Designing a nanobody against a bacterial response regulatory domain

How does a binder hold on to a surface where greasy and charged side chains sit side by side? The site on this bacterial response regulatory domain-containing protein mixes tryptophan, methionine and isoleucine with glutamates, lysine and glutamines. Covering the nonpolar groups releases ordered water, but covering their polar neighbours strips away water that they need, unless the binder offers another partner.

The target sequence is: MMHSKARILLAEDNIVNQKIALAFLKKLGLSADAVVNGIEAVKAMEAIPYDLVLMDCQMPGMDGYEATAWIRNPQSQVRNHDIPIIAMTANAMQGDREKCLEAGMNDYVSKPFVPQVLAEMIEKWLPHRKEA

The starting binder, a 122-residue nanobody, is: QVQLQESGGGLVQAGGSLRLSCAASGNILNIFMTGWYRQAPGKEREFVAGIFRGGDTYYADSVKGRFTISRDNAKNTVYLQMNSLKPEDTAVYYCAVLKRLGGSYRNLQVYWGQGTQVTVSS

Predicted starting complex, target first:
Amino acid sequence: MMHSKARILLAEDNIVNQKIALAFLKKLGLSADAVVNGIEAVKAMEAIPYDLVLMDCQMPGMDGYEATAWIRNPQSQVRNHDIPIIAMTANAMQGDREKCLEAGMNDYVSKPFVPQVLAEMIEKWLPHRKEA
Amino acid sequence: QVQLQESGGGLVQAGGSLRLSCAASGNILNIFMTGWYRQAPGKEREFVAGIFRGGDTYYADSVKGRFTISRDNAKNTVYLQMNSLKPEDTAVYYCAVLKRLGGSYRNLQVYWGQGTQVTVSS
């Protein structure tokens, strides 16, 4: 089991994809709060000190790139501007990696994702078994 | 550069209402968010409310349910309707525009208005 007490935020607008991701997390001994767009992710991060965010890049309204930009900006009221954010993207080709990093995301996974790849990514970025 | 003109501040009794306006002119390209911050004497400037490019709105907890931010795109003007005002709302209110520099989401540059005083008497 990875960090069973970790607080993970999942931002995913497709309810079927959301349930699948939550089931994967549960099999890994993890749980997450789920939201359906970027502005709700920002609001959740103000209320709760999450350890990691799984952020869908393409969402209606405020998308994942815009949400990440706001989270990283010192003018926002989120509790942790440096929280690890793993992008979830359907278009993990050229340009999308650069766009994710430009927006301030730490890493990315392609959708549909392989459970082992998601697990490895979460293990890589979950705070902070090593120095920050 | 973007220029911001605030108006609508003043003196009001507790429980009263005010409506602030922020008209943007000049270089209004690449605006990510337009919003309001406030600074009371001896305190840090704090976020009040914002409206993002796509129209989503966002509020500080201290003003939720009392303040409403809105936008008129035809006039490039953002409004803050402040209801049920309390003495602790007394501050200089600043309009702020966050713009993307060079298309980068990491380089949001803030531009400030000159501020408008709101004073809520007890």

Numbering runs sequentially along each chain, not by an antibody scheme, and CDR1, CDR2 and CDR3 are the nanobody's binding loops. All structures, and all verdicts on whether a change helps, hurts or preserves binding, are computed rather than measured. Each trial makes one change to the running best and is compared with it.

1. Y105→L, in the binder's CDR3, is expected to reduce affinity. The tyrosine lies against the target's Y65, E66, A69 and A103, a helical patch that a flat ring can span. Leucine is hydrophobic too, but shorter and branched, and it may cover too little. The variant cannot be placed reliably on the target, so the starting design remains the running best.

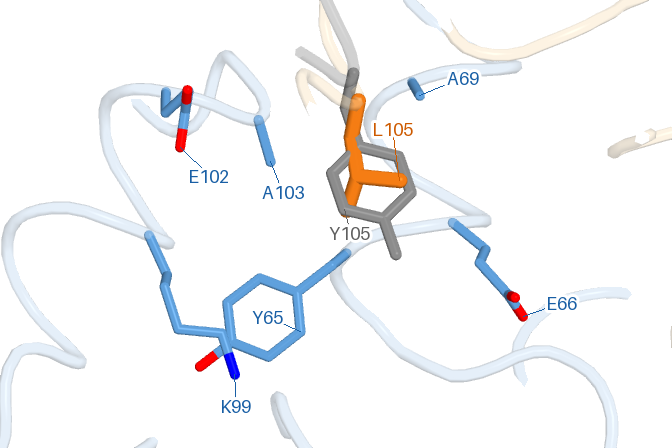
Y105→L near target Y65, E66, A69 and A103, with the old side chain in gray, the new one in orange and target residues in blue. Only one of the repeated predictions is pictured each time, with dashes for its possible hydrogen bonds; the text follows the consensus of the predictions, so the two can differ.

2. With S104→R, also in CDR3, computed binding goes down. The serine only grazes the target's E102. An arginine could in principle pair with that glutamate, but the model finds no dependable arrangement for the complex. A nearby opposite charge is apparently not enough, and the serine stays.

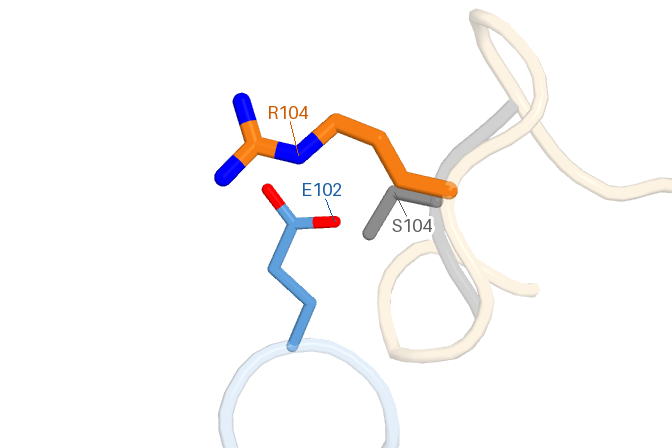
S104→R beside target E102.

3. G54→N, in CDR2, ranks lower. The glycine has no lasting contact with the target, and the asparagine variant's placement is uncertain, so contacts do not explain the result. Glycine allows backbone shapes that other residues find costly, and the loop may need that freedom.

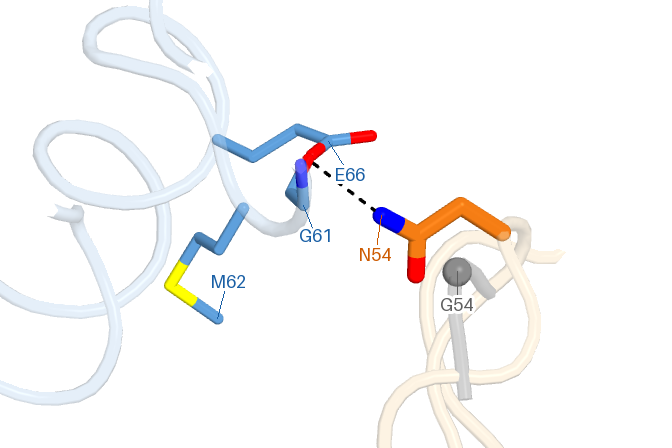
G54→N with target G61, M62 and E66.

4. Predicted affinity increases with V110→T in CDR3. Valine merely brushes the target's Q75, whereas threonine hydrogen-bonds to it. The two side chains are nearly the same shape, but threonine trades a methyl for a hydroxyl, which plausibly suits a polar neighbour better. The gain comes even though the binder's framework residues F47 and W112 lose their packing against target Q77 and Q75, respectively. T110 is carried forward.

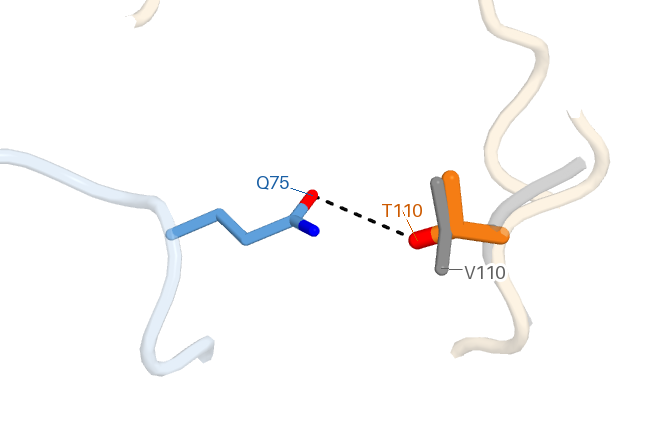
V110→T beside target Q75.

5. Y105→L, now made alongside T110, is predicted to bind much more weakly. The ring that rests on the target's Y65, E66, A69 and A103 is again removed, and again no trustworthy complex emerges. The threonine evidently cannot make up for it, and the running best keeps its tyrosine.

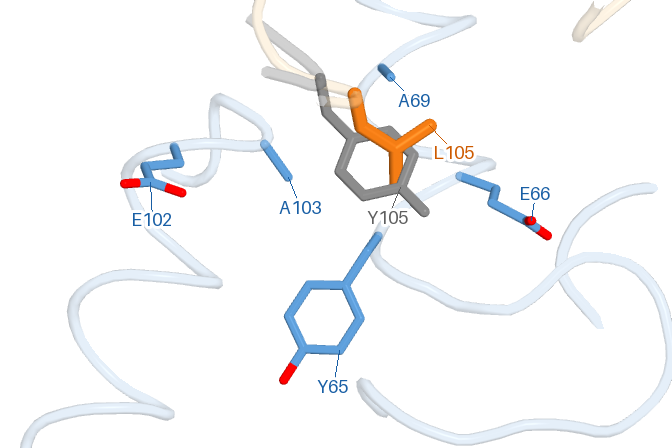
Y105→L with target Y65, E66, A69, E102 and A103.

6. D56→A, in CDR2, leaves computed binding about the same. The aspartate sits against the target's G61 and hydrogen-bonds to the backbone of M62. Alanine gives up these contacts and touches target I39 instead. Either the hydrogen bond is worth little, or the new nonpolar contact offsets it. With no clear gain, D56 stays.

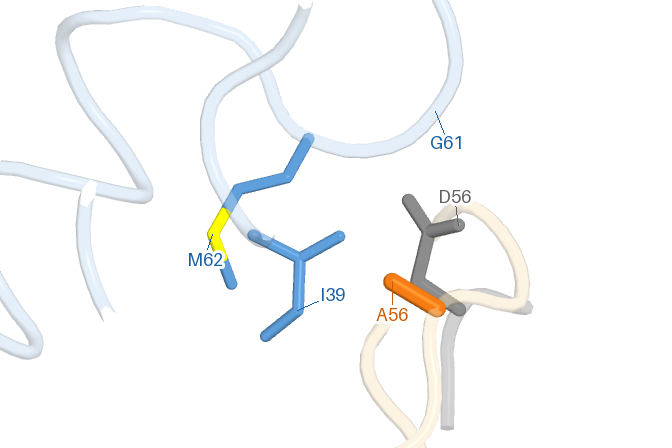
D56→A among target I39, G61 and M62.

7. Y105→W is expected to enhance affinity. Tryptophan keeps the tyrosine's contacts with target Y65, E66, A69 and A103 and also reaches E102. Elsewhere, the binder's Y58 gains a hydrogen bond to the backbone of target Q77, while its L108 leaves target N73. Taken with the leucine results, this suggests that the patch rewards a broad aromatic face more than hydrophobicity alone. W105 joins T110 in the running best.

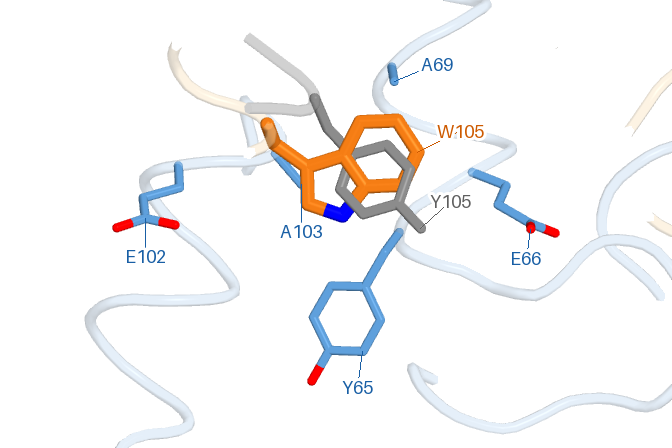
Y105→W against target Y65, E66, A69, E102 and A103.

8. Computed binding goes down sharply with F52→L in CDR2. The phenylalanine nestles against the target's M62 and W70, and both a methionine and an indole ring make good partners for an aromatic side chain. Leucine probably cannot fill the same space, although its variant is placed too uncertainly to show this. F52 is retained.

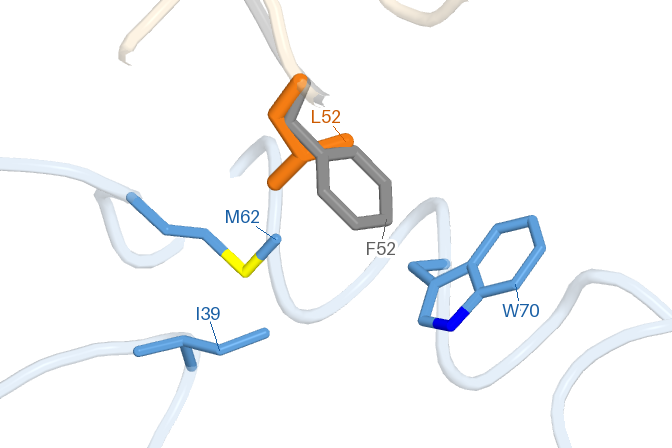
F52→L, laid onto the earlier design's pose, with target I39, M62 and W70.

9. F32→L, in CDR1, ranks far lower. This phenylalanine also touches the target's W70, along with E66 and A69 on the same helix. With leucine, the model does not settle on a convincing complex. The likely lesson is that ring shape and area matter here as well, and F32 stays.

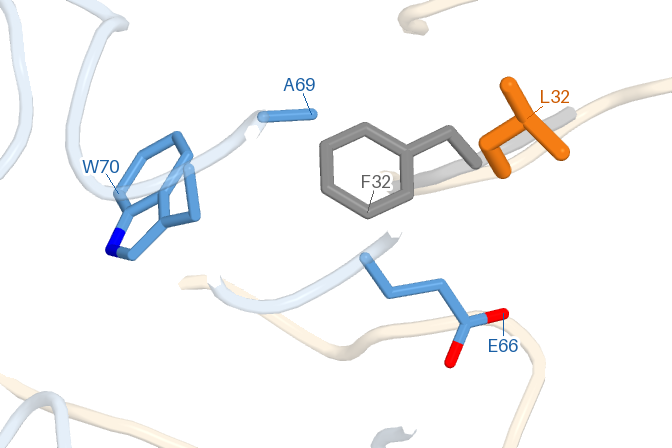
F32→L, laid onto the earlier design's pose, with target E66, A69 and W70.

10. Predicted affinity decreases steeply with R53→N in CDR2. The arginine forms a salt bridge with the target's E66, while the shorter, neutral asparagine hardly reaches it. Because the binder's F32 and W105 also lie against E66, that glutamate may be partly shielded from water and in particular need of a positive partner. The arginine is kept.

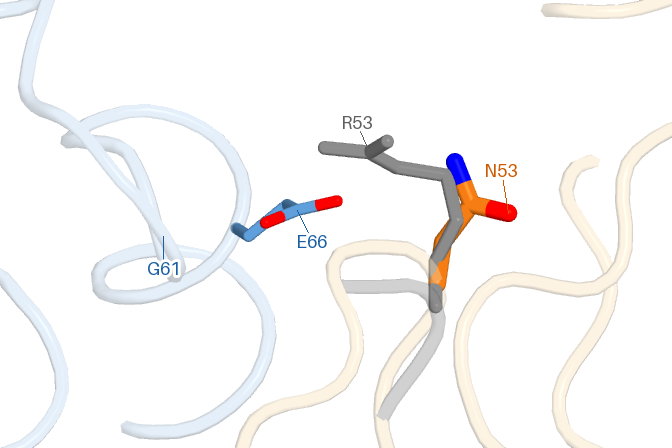
R53→N near target G61 and E66.

11. Y58→I, in CDR2, ranks about level with the running best. The tyrosine contacts target I39, V42, E46 and W70, and hydrogen-bonds to E46 and to the backbone of Q77. Isoleucine keeps only the packing against E46. The binder's D61 also moves away from the like-charged E46, which may offset some of the loss. The tyrosine seems to contribute less than its contacts imply, but this change is not adopted.

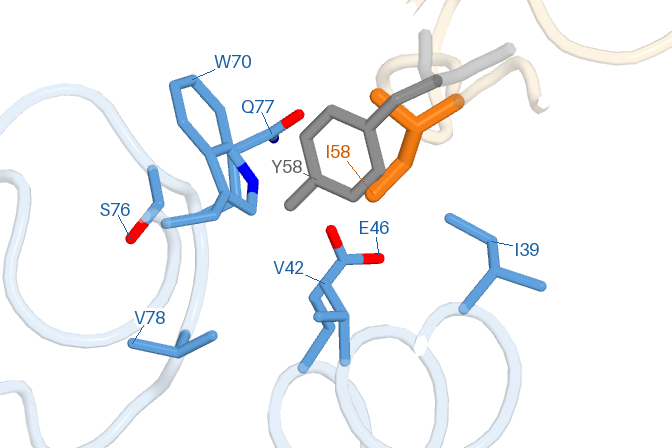
Y58→I with target I39, V42, E46, W70 and Q77.

12. W105→D is predicted to bind far more weakly. It replaces the broad ring lying across target Y65, E66, A69, E102 and A103 with a small negative side chain, and no credible binding arrangement is found. Lost coverage and repulsion from the glutamates could both contribute. The tryptophan remains.

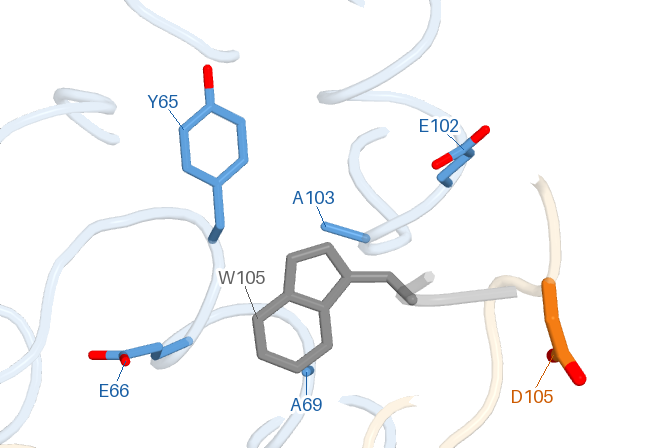
W105→D, laid onto the earlier design's pose, with target Y65, E66, A69, E102 and A103.

13. With Y58→D, computed binding goes up by a large margin. The aspartate abandons the tyrosine's packing and hydrogen bonds and rests against the target's K43, a favorable neighbour by charge, though it is also close to the negative E46. The rest of the interface shifts: binder Y37 hydrogen-bonds to the backbone of target Q75, binder F47 moves from W70 to Q77, and binder F52 gains I39 while F32 loses A69. Binder D61 again moves away from E46, but that and the removal of the ring also occur with isoleucine, without a gain. The benefit may therefore come from the lysine's proximity or from the reseating, and the contacts cannot say which. D58 is carried forward.

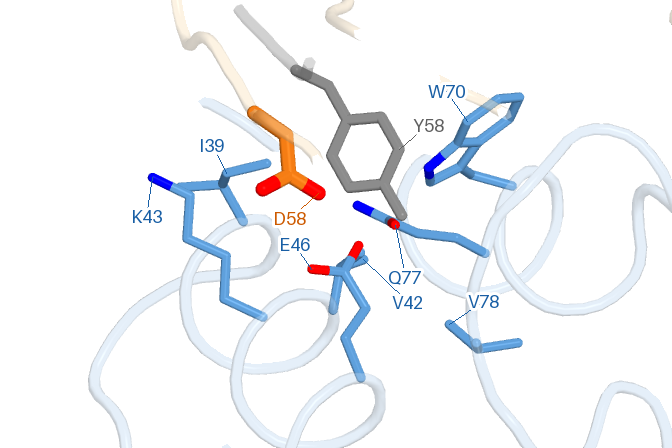
Y58→D with target I39, V42, K43, E46, W70 and Q77.

14. D56→I is expected to reduce affinity. In the current running best, the aspartate touches only the target's I39, and isoleucine adds G61 and M62. The extra packing does not explain a lower rank. Since alanine was tolerated earlier, bulk seems a likelier problem than the loss of charge. D56 stays.

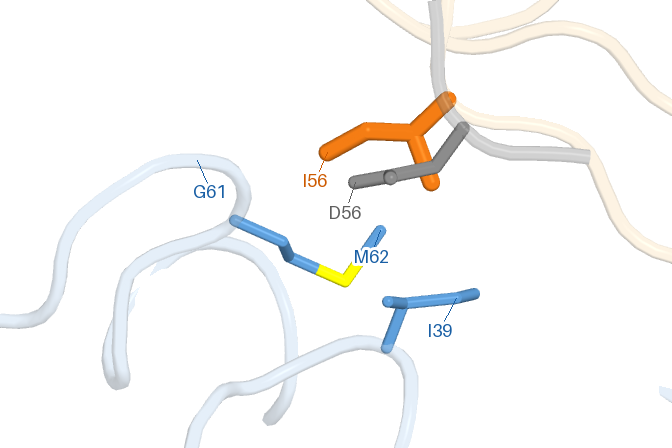
D56→I among target I39, G61 and M62.

15. Predicted affinity decreases with D56→F. Like isoleucine, phenylalanine extends the aspartate's contact with target I39 to G61 and M62, and the binder's R106 also gains a hydrogen bond to the backbone of target L101. Perhaps a large nonpolar group here disturbs how CDR2 sits, at a cost that the added contacts do not repay. The running best is unchanged.

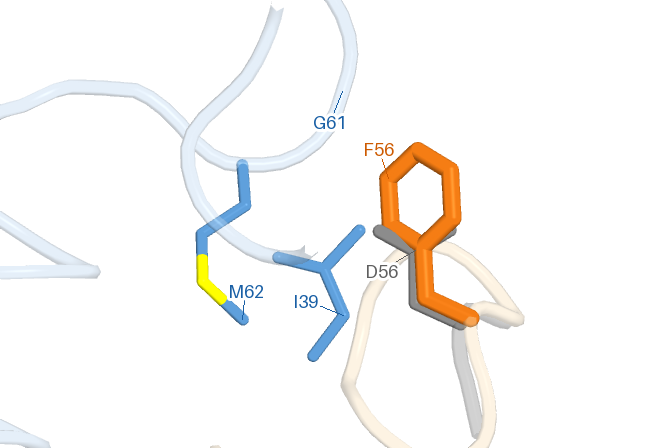
D56→F among target I39, G61 and M62.

16. R53→L ranks lower. The salt bridge to the target's E66 disappears, and leucine makes only glancing contact there. A new hydrogen bond between binder S104 and target E102 does not make up the difference. Polar and nonpolar neutral replacements have both fallen short, which points to arginine's charge and reach, so R53 is kept.

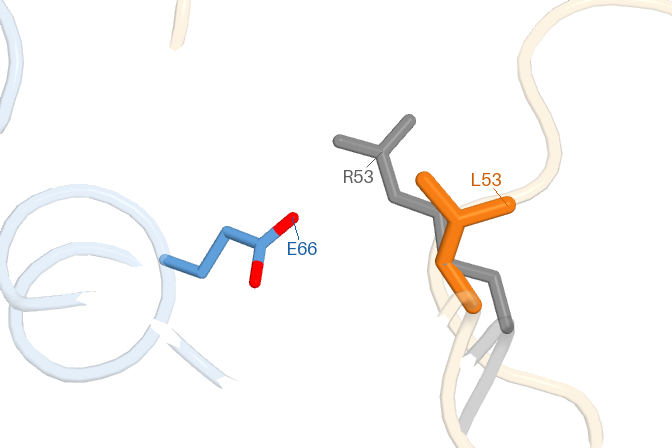
R53→L beside target E66.

17. Computed binding goes down a long way with L98→R in CDR3. The leucine presses against the target's W70, and the arginine variant has no reliable placement. Arginine can stack on tryptophan in other settings, but here it probably pushes a long, charged group into a snug hydrophobic contact. L98 stays.

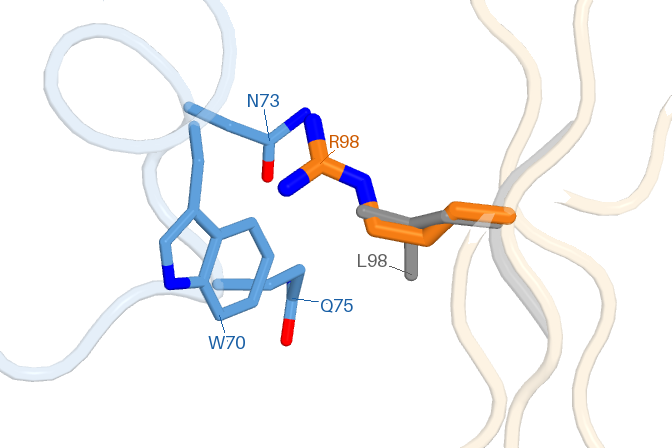
L98→R, laid onto the earlier design's pose, with target W70, N73 and Q75.

18. F52→V is predicted to bind much more weakly. The phenylalanine now bridges the target's I39, M62 and W70, and with valine the model cannot position the binder with any certainty. As with leucine, a smaller aliphatic side chain seems unable to stand in for the ring, and the change is discarded.

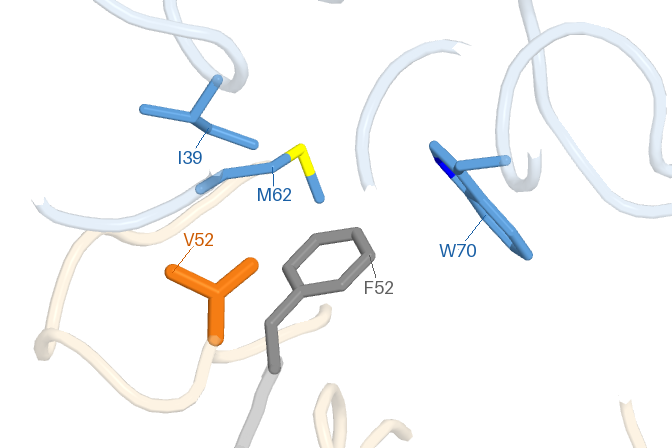
F52→V with target I39, M62 and W70.

The overall best is the design from trial 13, which carries V110→T, Y105→W and Y58→D. It ranks far higher than the start, and its interface is predicted with confidence.

Its sequence is: QVQLQESGGGLVQAGGSLRLSCAASGNILNIFMTGWYRQAPGKEREFVAGIFRGGDTDYADSVKGRFTISRDNAKNTVYLQMNSLKPEDTAVYYCAVLKRLGGSWRNLQTYWGQGTQVTVSS

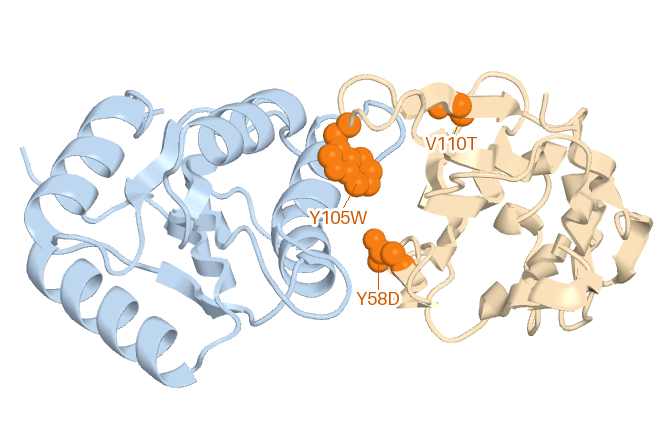
The whole final complex, with the target in pale blue, the binder in pale orange and the side chains that differ from the start as orange spheres.

What does this target want from a binder? The predictions favor a nonpolar cluster around its W70, supplied by the binder's F32, M33, F52 and L98. Rings are preferred at 32 and 52, and leucine over a charged residue at 98, while M33 is untested. Along the target's E66, A69 and A103, they favor a large aromatic at binder position 105, with tryptophan ahead of tyrosine, and arginine at 53 to pair with E66.

Around that core, the predictions favor smaller polar residues. Aspartate does best at binder position 58, beside target K43, and in the final model the neighbouring T57 and Y59 use their backbones to hydrogen-bond to target K43 and Q77. Threonine is preferred to valine at 110, although its hydrogen bond to target Q75 is not a steady feature of the final model, where the binder's Y37 and W112 contact that residue.

The changes to avoid, by these predictions, are replacing the rings at binder positions 32, 52 and 105 with smaller side chains, neutralizing 53, and putting arginine at 98 or aspartate at 105. They also favor keeping G54 and S104 over the larger residues tried, and keeping position 56 small, even where a bulky hydrophobic side chain would touch more of the target.